The site posed a mixed chemical problem: its helices presented nonpolar side chains close to glutamates, so a binder had to cover hydrophobic surface without leaving nearby charges short of water or a partner. The target was a Dicer dsRNA-binding fold domain-containing protein from durum wheat (Triticum turgidum subsp. durum), and the binder was an antibody Fv. All structures, and all gains, losses and neutral effects reported here, were computed rather than measured.

Target sequence: MTEVTNSSCFGDGDQSITNRKKLREALLRQCKELDLICHGAHWILPRYTVLPSVSDGMYHASVRLRCLDFDMSLTGGLRPTPYEAKCSAAANMILELHKKAEEQEE

Starting design: VH: EVQLVQSGPEVKKPGASIKVSCRASGYTFTNYRMTWVRQAPGQGLEWMGWILMGFGKTNSAQKFQGRVTMTTDTSTSTAYMEVRSLRSDDTAVYYCARPPGRIYPLDLFDYWGQGTLVTVSS VL: DIVMTQSPLSLPVTLGQPASISCRSSRGLRNKKGKTRLNWFQQRPGQSPRRLIHNVSNRDSGVPDRFSGSGSRTDFTLKISRVEAEDVGVYYCMQRRRGRWTFGQGTKVEIK

This is the structural model for those sequences.
Amino acid sequence: MTEVTNSSCFGDGDQSITNRKKLREALLRQCKELDLICHGAHWILPRYTVLPSVSDGMYHASVRLRCLDFDMSLTGGLRPTPYEAKCSAAANMILELHKKAEEQEE
Amino acid sequence: EVQLVQSGPEVKKPGASIKVSCRASGYTFTNYRMTWVRQAPGQGLEWMGWILMGFGKTNSAQKFQGRVTMTTDTSTSTAYMEVRSLRSDDTAVYYCARPPGRIYPLDLFDYWGQGTLVTVSS
Amino acid sequence: DIVMTQSPLSLPVTLGQPASISCRSSRGLRNKKGKTRLNWFQQRPGQSPRRLIHNVSNRDSGVPDRFSGSGSRTDFTLKISRVEAEDVGVYYCMQRRRGRWTFGQGTKVEIK
Repeated sequence: MTEVTNSSCFGDGDQSITNRKKLREALLRQCKELDLICHGAHWILPRYTVLPSVSDGMYHASVRLRCLDFDMSLTGGLRPTPYEAKCSAAANMILELHKKAEEQEE
Repeated sequence: EVQLVQSGPEVKKPGASIKVSCRASGYTFTNYRMTWVRQAPGQGLEWMGWILMGFGKTNSAQKFQGRVTMTTDTSTSTAYMEVRSLRSDDTAVYYCARPPGRIYPLDLFDYWGQGTLVTVSS
Repeated sequence: DIVMTQSPLSLPVTLGQPASISCRSSRGLRNKKGKTRLNWFQQRPGQSPRRLIHNVSNRDSGVPDRFSGSGSRTDFTLKISRVEAEDVGVYYCMQRRRGRWTFGQGTKVEIK
């Protein structure tokens, strides 16, 4: 149960469902965002490998990103669909790209 | 169109806390930093810190460490900045700002909220 | 943290005349990749700040070409070649080395 802030008890379940949908939509945008990064940088598009989890009908994915400066693979979290697993991996890759950009500011 | 809309002005007593909100729209909120800057009346700009939206990574000015908490709510595209144990010298306009992106494709524009006046008086 | 020192703090100017604002950092601002992350901001009366110049000399989109930035290492300058009435406001230099921002004190530009 998501914690209720200053609102009444009525409608809290509806708000929790809406927040989960928005979080899922935000995750799904990460795949598109990584493609846009690669297009903007003129890199080869990301390559994904998706594997089912052994125990619970979930999936995880890895993503490989290759460019002149690096060649990296990262794994995302467990997600209920293959596409969400890909986008979880994409999110992790985008975070790593932010870390690399920060290192360049050193 | 990129917009940063902040919560309205507030009056607080010393010792209280304030949580300023900054709602973002018009871009992919989760892949940018949100920066907080304040300006005391008649004074210059003072950097407070930033949060990497969607990932929760933060960095803050030493002056504010221990007193300032920056958070996000990805579901509402909103950043929050909280100052605890308010003092009268925390009276200021508090701005959120989204600096340019650091990874491609780069959005090179710098965007600022309208500011939130917080007045701390007894 | 790196201290940014501006001069002058108050700059009355005649319309159409040039203005020059200096900014000095307590440490060199060039990073290991040879980039210098020194920015200039304008704050018009009653408005939020606006970035004018990034990385010493690069004008942001929509910034008039009468604004120019220069300098290196610890000494930087913002110039307005011909001051217009809309240029009234406070100007700040800012460095962002290692992701940490430090502003100068500001220079108030007024029409005399």

Numbering ran sequentially along each chain. Binder residues carry the prefix HC (heavy chain) or LC (light chain), and unprefixed residues belong to the target. Each trial was made from, and compared with, the best design so far, called the incumbent.

## Trial 1

Relative to the starting design, HC R102P with LC R37Y weakened the predicted association. HC Arg102 in CDR-H3 had formed salt bridges with Glu102 and Glu105, and LC Arg37 in CDR-L1 had also paired with Glu105. The variant could not be placed reliably, so its contacts were unknown. Lost positive charge or a backbone constrained by proline might have been responsible, but the edits were not separated.

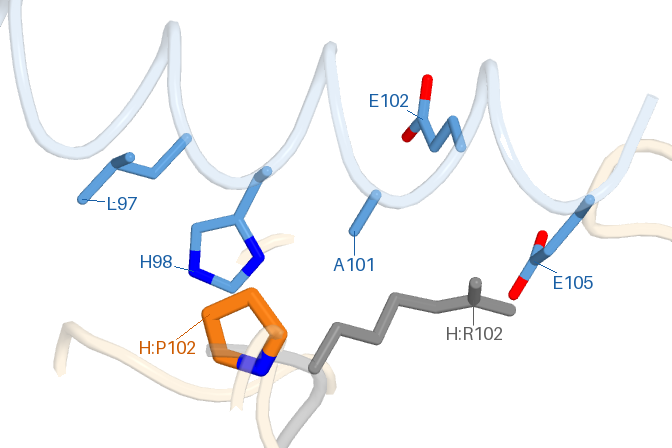
HC R102P near Glu102 and Glu105, with the old side chain in gray, the new one in orange and target residues in blue. In every panel, a dashed line is a polar contact in that particular model; some don't hold up in repeat predictions, and the text doesn't count them.

## Trial 2

For HC I103F with LC K33F, the predicted binding went down. HC Ile103 in CDR-H3 had rested against Ile37, Leu97 and His98, while LC Lys33 in CDR-L1 only grazed Gln104. No dependable binding geometry emerged. A rigid aromatic ring may have fitted the nonpolar patch poorly, although the LC edit could also have contributed.

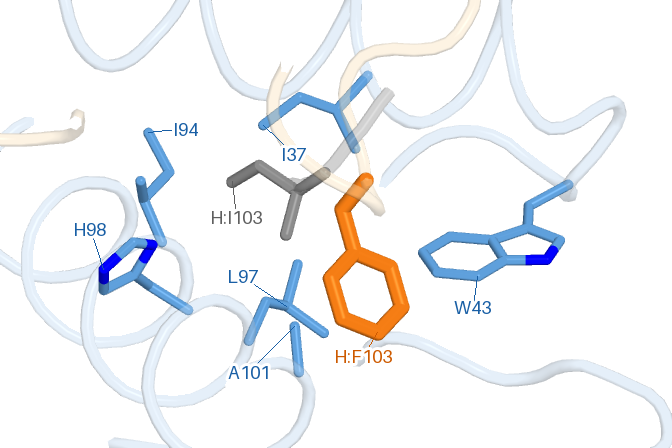
HC I103F beside Ile37, Leu97 and His98.

## Trial 3

Adding HC N31Y was expected to make binding weaker. HC Asn31 in CDR-H1 had made a backbone hydrogen bond to His98, and the variant's position on the target was uncertain. Because tyrosine retains the same backbone atoms, the likelier difficulty was accommodating a large ring in place of a small polar amide.

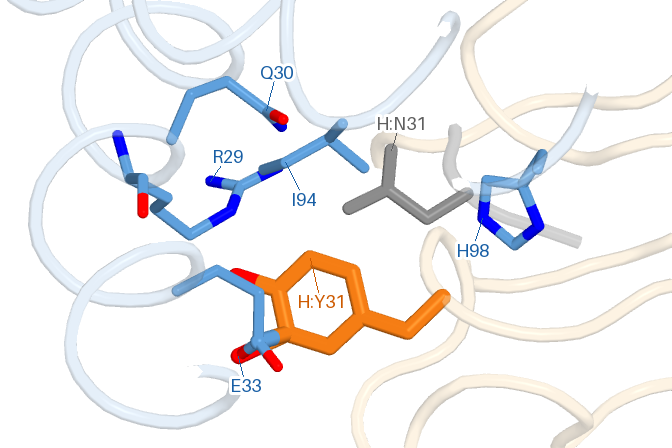
HC N31Y near Gln30, Ile94 and His98.

## Trial 4

HC I103V with HC P105S appeared to impair binding in the model, which gave no trustworthy complex. Valine shortened the side chain that had covered Ile37, Leu97 and His98. HC Pro105 had no stable target contact, but serine may have loosened CDR-H3. Either effect was plausible, and the starting design remained the incumbent.

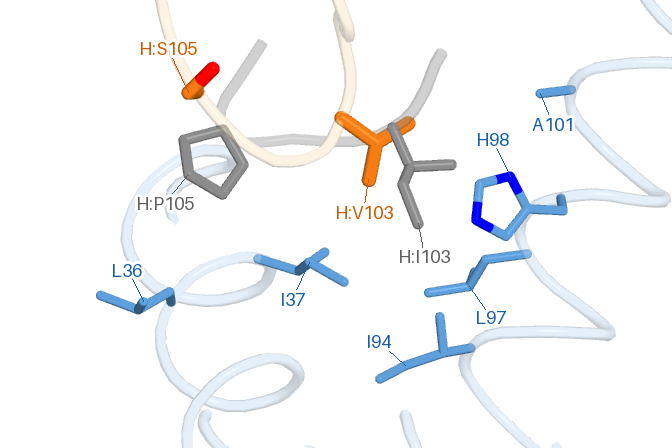
HC I103V and HC P105S, overlaid on the earlier design's pose, with Ile37, Leu97 and His98.

## Trial 5

According to the structural model, HC R102S with HC I103L increased binding. HC Ser102 gave up the salt bridges to Glu102 and Glu105 and only brushed His98 and Ala101. HC Leu103 kept the contacts with Ile37, Leu97 and His98, perhaps fitting them better because it branches farther from the backbone.

Elsewhere, HC Thr28 and HC Tyr104 gained hydrogen bonds to Glu33, and LC Asn31 gained one to Glu105. HC Tyr104 left Gly40 and Ala41, and LC Arg96 lost its salt bridge to Glu105. The predicted gain thus came despite lost ion pairs, though this trial could not apportion it. Both edits were carried forward.

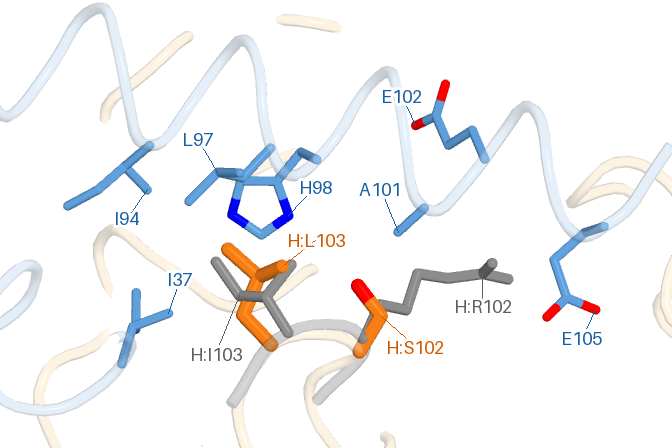
HC I103L and HC R102S near Ile37, Leu97, His98, Glu102 and Glu105.

## Trial 6

Relative to the new incumbent, HC F55L greatly weakened the predicted association. HC Phe55 in CDR-H2 had lain across Ala91, Ile94 and Leu95, and the leucine variant found no reliable placement. Hydrophobicity alone seemed insufficient: this helical face probably needed the reach and flat surface of the ring.

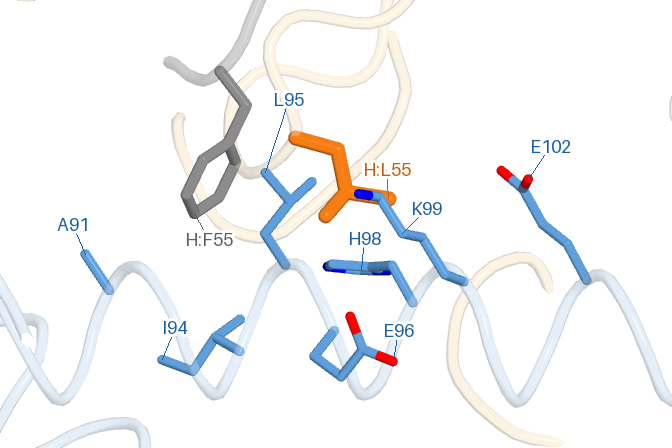
HC F55L, overlaid on the earlier design's pose, with Ala91, Ile94 and Leu95.

## Trial 7

With HC L52Y and LC K33R, predicted binding fell sharply. HC Leu52 in CDR-H2 had pressed against His98, and LC Lys33 now lay against Gln104. The variant's contacts could not be established. Arginine preserved the LC charge, whereas tyrosine added bulk and a hydroxyl beside His98, making crowding there a reasonable but unproven explanation.

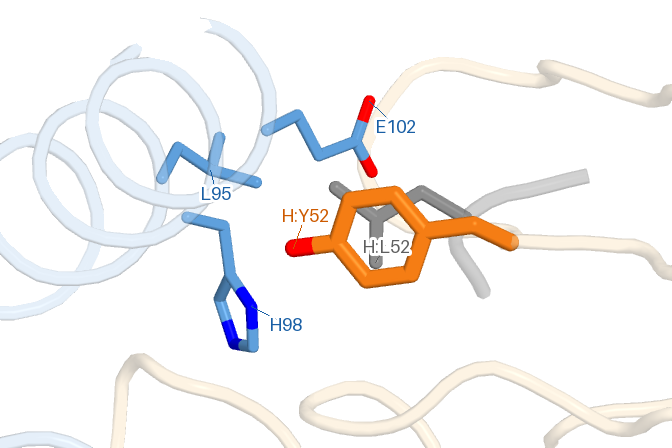
HC L52Y near Leu95, His98 and Glu102.

## Trial 8

Introducing HC L103Q and LC R97S was expected to make binding much weaker, and no credible docking resulted. Glutamine put a polar amide where leucine had covered Ile37, Leu97 and His98, which probably carried a desolvation cost. The second edit removed a positive charge in CDR-L3 that had lightly touched Glu105 and Glu106, so neither could be blamed alone.

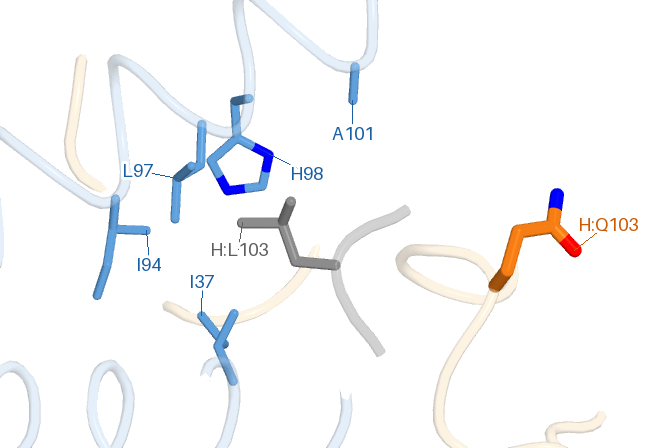
HC L103Q, overlaid on the earlier design's pose, with Ile37, Leu97 and His98.

## Trial 9

When HC K57E and HC P105G were modeled, they appeared to impair binding severely. HC Lys57 in CDR-H2 had formed a salt bridge with Glu102, which a glutamate would tend to repel. HC Pro105 still lacked a stable contact, but glycine could have made its loop more flexible. The complex was too uncertain to distinguish these explanations.

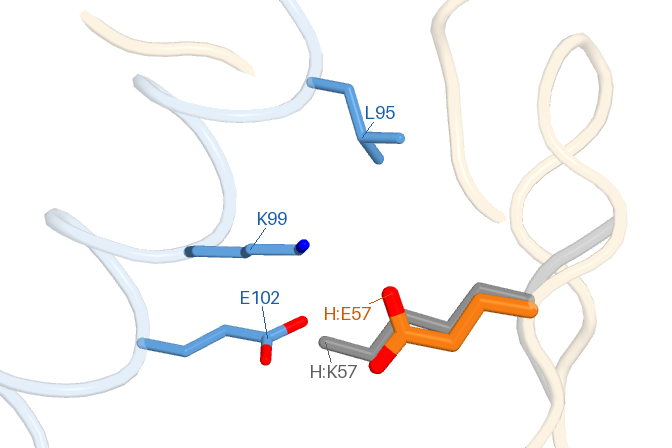
HC K57E, overlaid on the earlier design's pose, with Lys99 and Glu102.

## Trial 10

According to the model, HC Y104D decreased binding by a large margin. HC Tyr104 in CDR-H3 had hydrogen-bonded to Glu33 while lying against Ile37. The variant had no well-defined placement, but aspartate was chemically ill suited to both roles, offering little nonpolar surface and bringing a negative charge toward Glu33.

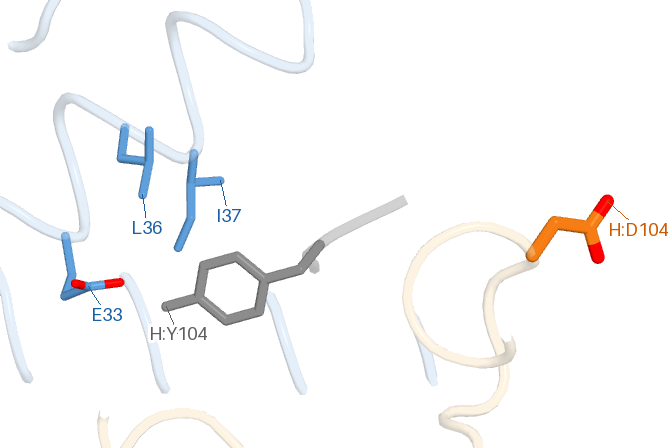
HC Y104D, overlaid on the earlier design's pose, with Glu33, Leu36 and Ile37.

## Trial 11

Relative to the incumbent, LC R97Y strongly weakened the predicted association and left the binding geometry unresolved. LC Arg97 had made only glancing contact with Glu105 and Glu106, too little to explain so large a loss. Its charge may have attracted the acidic C-terminus from a distance, or the ring may have disturbed CDR-L3.

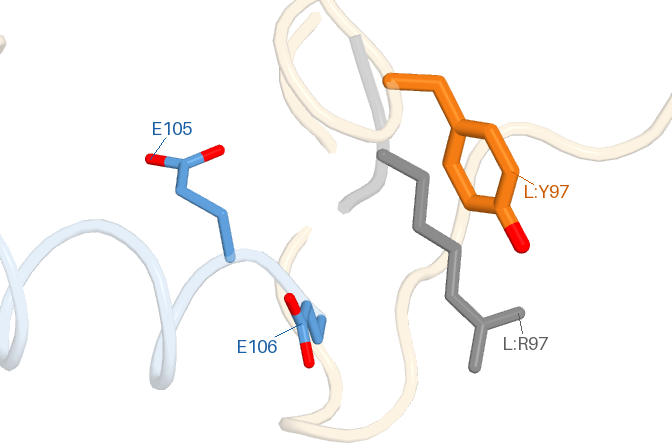
LC R97Y near Glu105 and Glu106.

## Trial 12

For HC N31I with LC R98N, predicted binding dropped steeply. In this incumbent HC Asn31 lay against Ile94, and LC Arg98 against Glu106. The variant could not be positioned with confidence. As in trial 3, HC Asn31 had given way to a more hydrophobic residue, but here the loss of a charge near the acidic end was equally suspect.

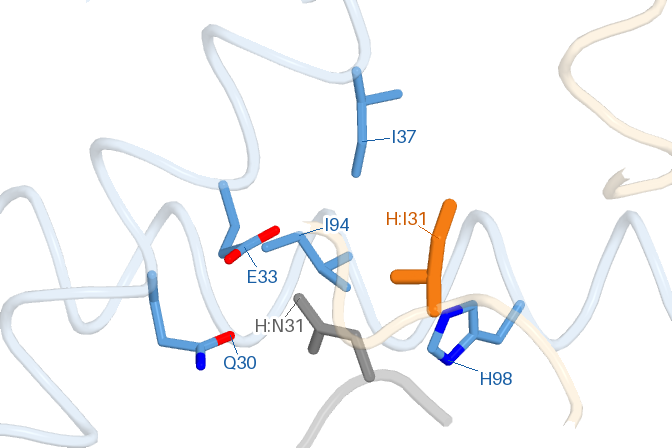
HC N31I near Gln30, Glu33 and Ile94.

## Trial 13

Adding HC R33K was expected to make binding tighter. Lysine kept the salt bridge that this CDR-H1 position had made with Glu102. Meanwhile, HC Thr30 gained contact with Phe10, and HC Phe55 lost contact with Ala91. The smaller charged group may have let the binder settle differently while preserving the ion pair. The edit was carried forward.

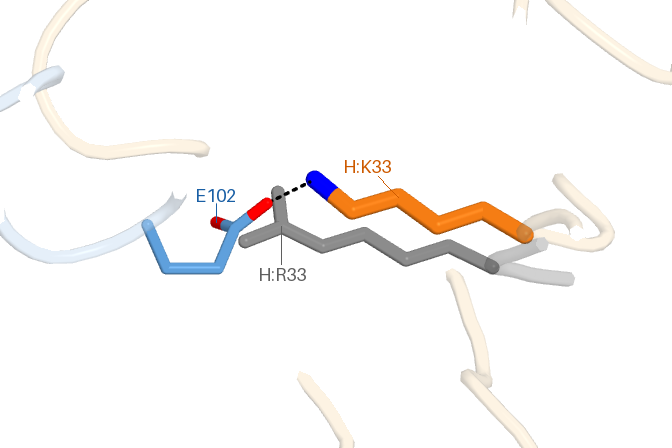
HC R33K beside Glu102.

## Trial 14

HC L106N appeared to impair binding in the model. Neither leucine nor asparagine at this CDR-H3 position held a persistent contact with the target, so the contacts did not explain the result. An indirect effect on loop shape was possible.

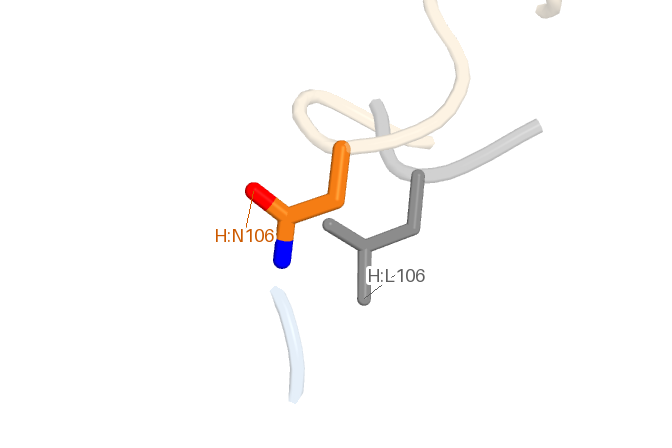
HC L106N, with no target residue close enough to be drawn.

## Trial 15

According to the structural model, HC T28A with HC F109K increased binding substantially. HC Ala28 in CDR-H1 surrendered threonine's hydrogen bond to Glu33, but stayed against that residue and also met Arg29. HC Tyr27 gained a backbone hydrogen bond to Arg29, and LC Lys32 gained close contact and a main-chain hydrogen bond with Gln104.

The smaller alanine may have allowed CDR-H1 to approach the helix more closely. HC position 109 had no stable target contact before or after, so any contribution from lysine was presumably through loop structure or overall charge. Neither edit was tested alone, and both were carried forward.

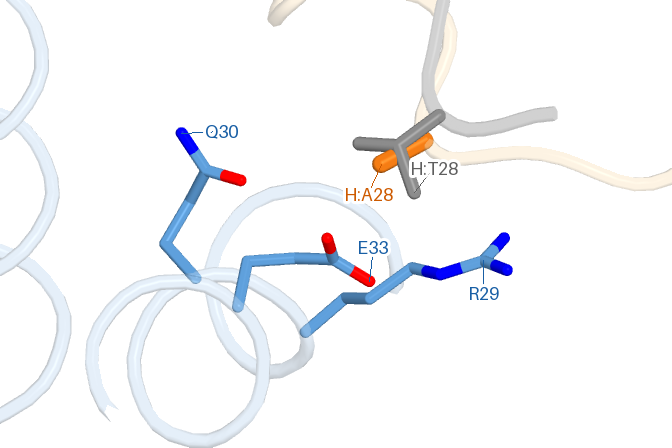
HC T28A near Arg29, Gln30 and Glu33.

## Trial 16

Relative to this incumbent, the reversion HC L103I greatly weakened the predicted association. Isoleucine still met Ile37, Leu97 and His98, but the binder shifted. HC Phe55 regained Ala91, while HC Tyr27 and HC Ala28 lost Arg29 and HC Thr30 lost Phe10. This single edit isolated a preference for leucine in this background and suggested that side-chain branching here influenced how CDR-H1 was seated.

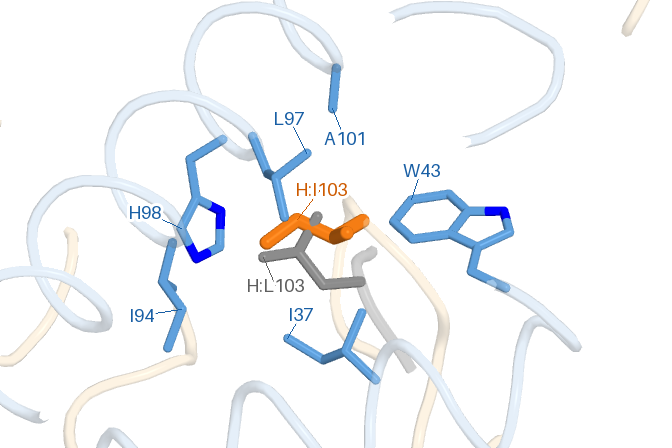
HC L103I beside Ile37, Leu97 and His98.

## Trial 17

With LC K33Q and LC R37N, predicted binding was markedly down. LC Gln33 kept the contact with Gln104, but LC Asn37 merely skimmed Glu105, where arginine had formed a salt bridge. The binder moved, bringing HC Asn31 onto Ile94 and HC Phe55 onto Ala91 and Ile94. It lost the hydrogen bonds from HC Tyr27 to Arg29 and from HC Thr74 to the Cys9 backbone, along with contact between HC Pro105 and Gly40. The broken ion pair was a likely cause, although both edits removed positive charge.

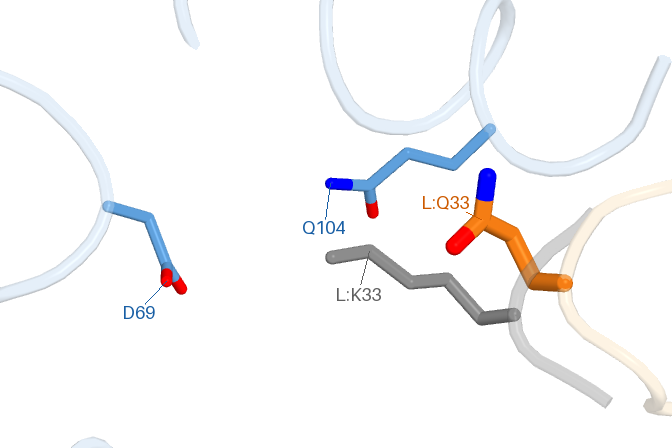
LC K33Q near Asp69 and Gln104.

## Trial 18

Adding LC R97K was expected to make binding essentially no different, and the incumbent was retained. LC Arg97 had by then been hydrogen-bonding to the backbone of Glu105 and Glu106, whereas lysine made no lasting contact. Together with trial 11, this suggested that a flexible, positive side chain mattered more than those particular bonds.

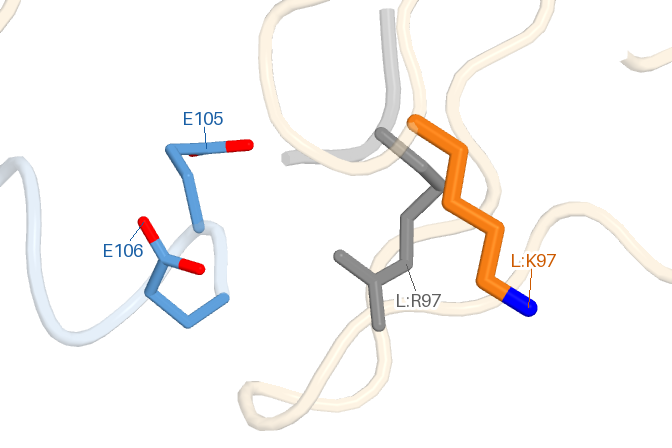
LC R97K near Glu105 and Glu106.

## Final design and site preferences

The best design came from trial 15 and carried HC T28A, R33K, R102S, I103L and F109K, with the LC unchanged. It was predicted to bind far better than the start, through a confidently modeled interface.

Final design: VH: EVQLVQSGPEVKKPGASIKVSCRASGYAFTNYKMTWVRQAPGQGLEWMGWILMGFGKTNSAQKFQGRVTMTTDTSTSTAYMEVRSLRSDDTAVYYCARPPGSLYPLDLKDYWGQGTLVTVSS VL: DIVMTQSPLSLPVTLGQPASISCRSSRGLRNKKGKTRLNWFQQRPGQSPRRLIHNVSNRDSGVPDRFSGSGSRTDFTLKISRVEAEDVGVYYCMQRRRGRWTFGQGTKVEIK

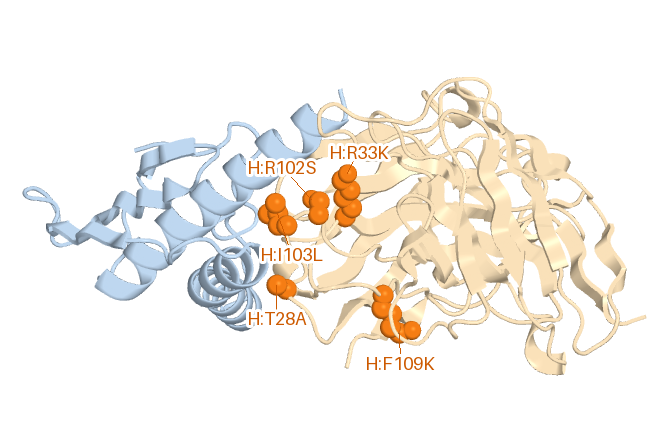
The whole final complex, with the target in pale blue, the binder in pale orange and side chains differing from the start as orange spheres.

The predictions favored a closely fitted nonpolar center: HC Leu103 against Ile37, Leu97 and His98, aromatic HC Phe55 against Leu95 and His98, and HC Tyr104 linking Ile37 with Glu33. HC Leu52 also met His98. At the edge, the favored design had small HC Ala28 beside Arg29 and polar HC Asn31 bonded to Gln30, while framework residues HC Thr74 and HC Ser75 touched Leu23.

Toward the acidic C-terminus, the predictions favored positive side chains: HC Lys33 at Glu102, LC Arg37 at Glu105, and arginine or lysine at LC position 97. They disfavored isoleucine at HC 103, leucine at HC 55, aspartate at HC 104, tyrosine at HC 31 or LC 97, and asparagine at HC 106. Paired edits also argued, less directly, against reversing the charge at HC 57 or replacing HC Pro105. Not every polar contact needed preserving, since designs that gave up the HC Arg102 salt bridges and the HC Thr28 hydrogen bond were predicted to bind better.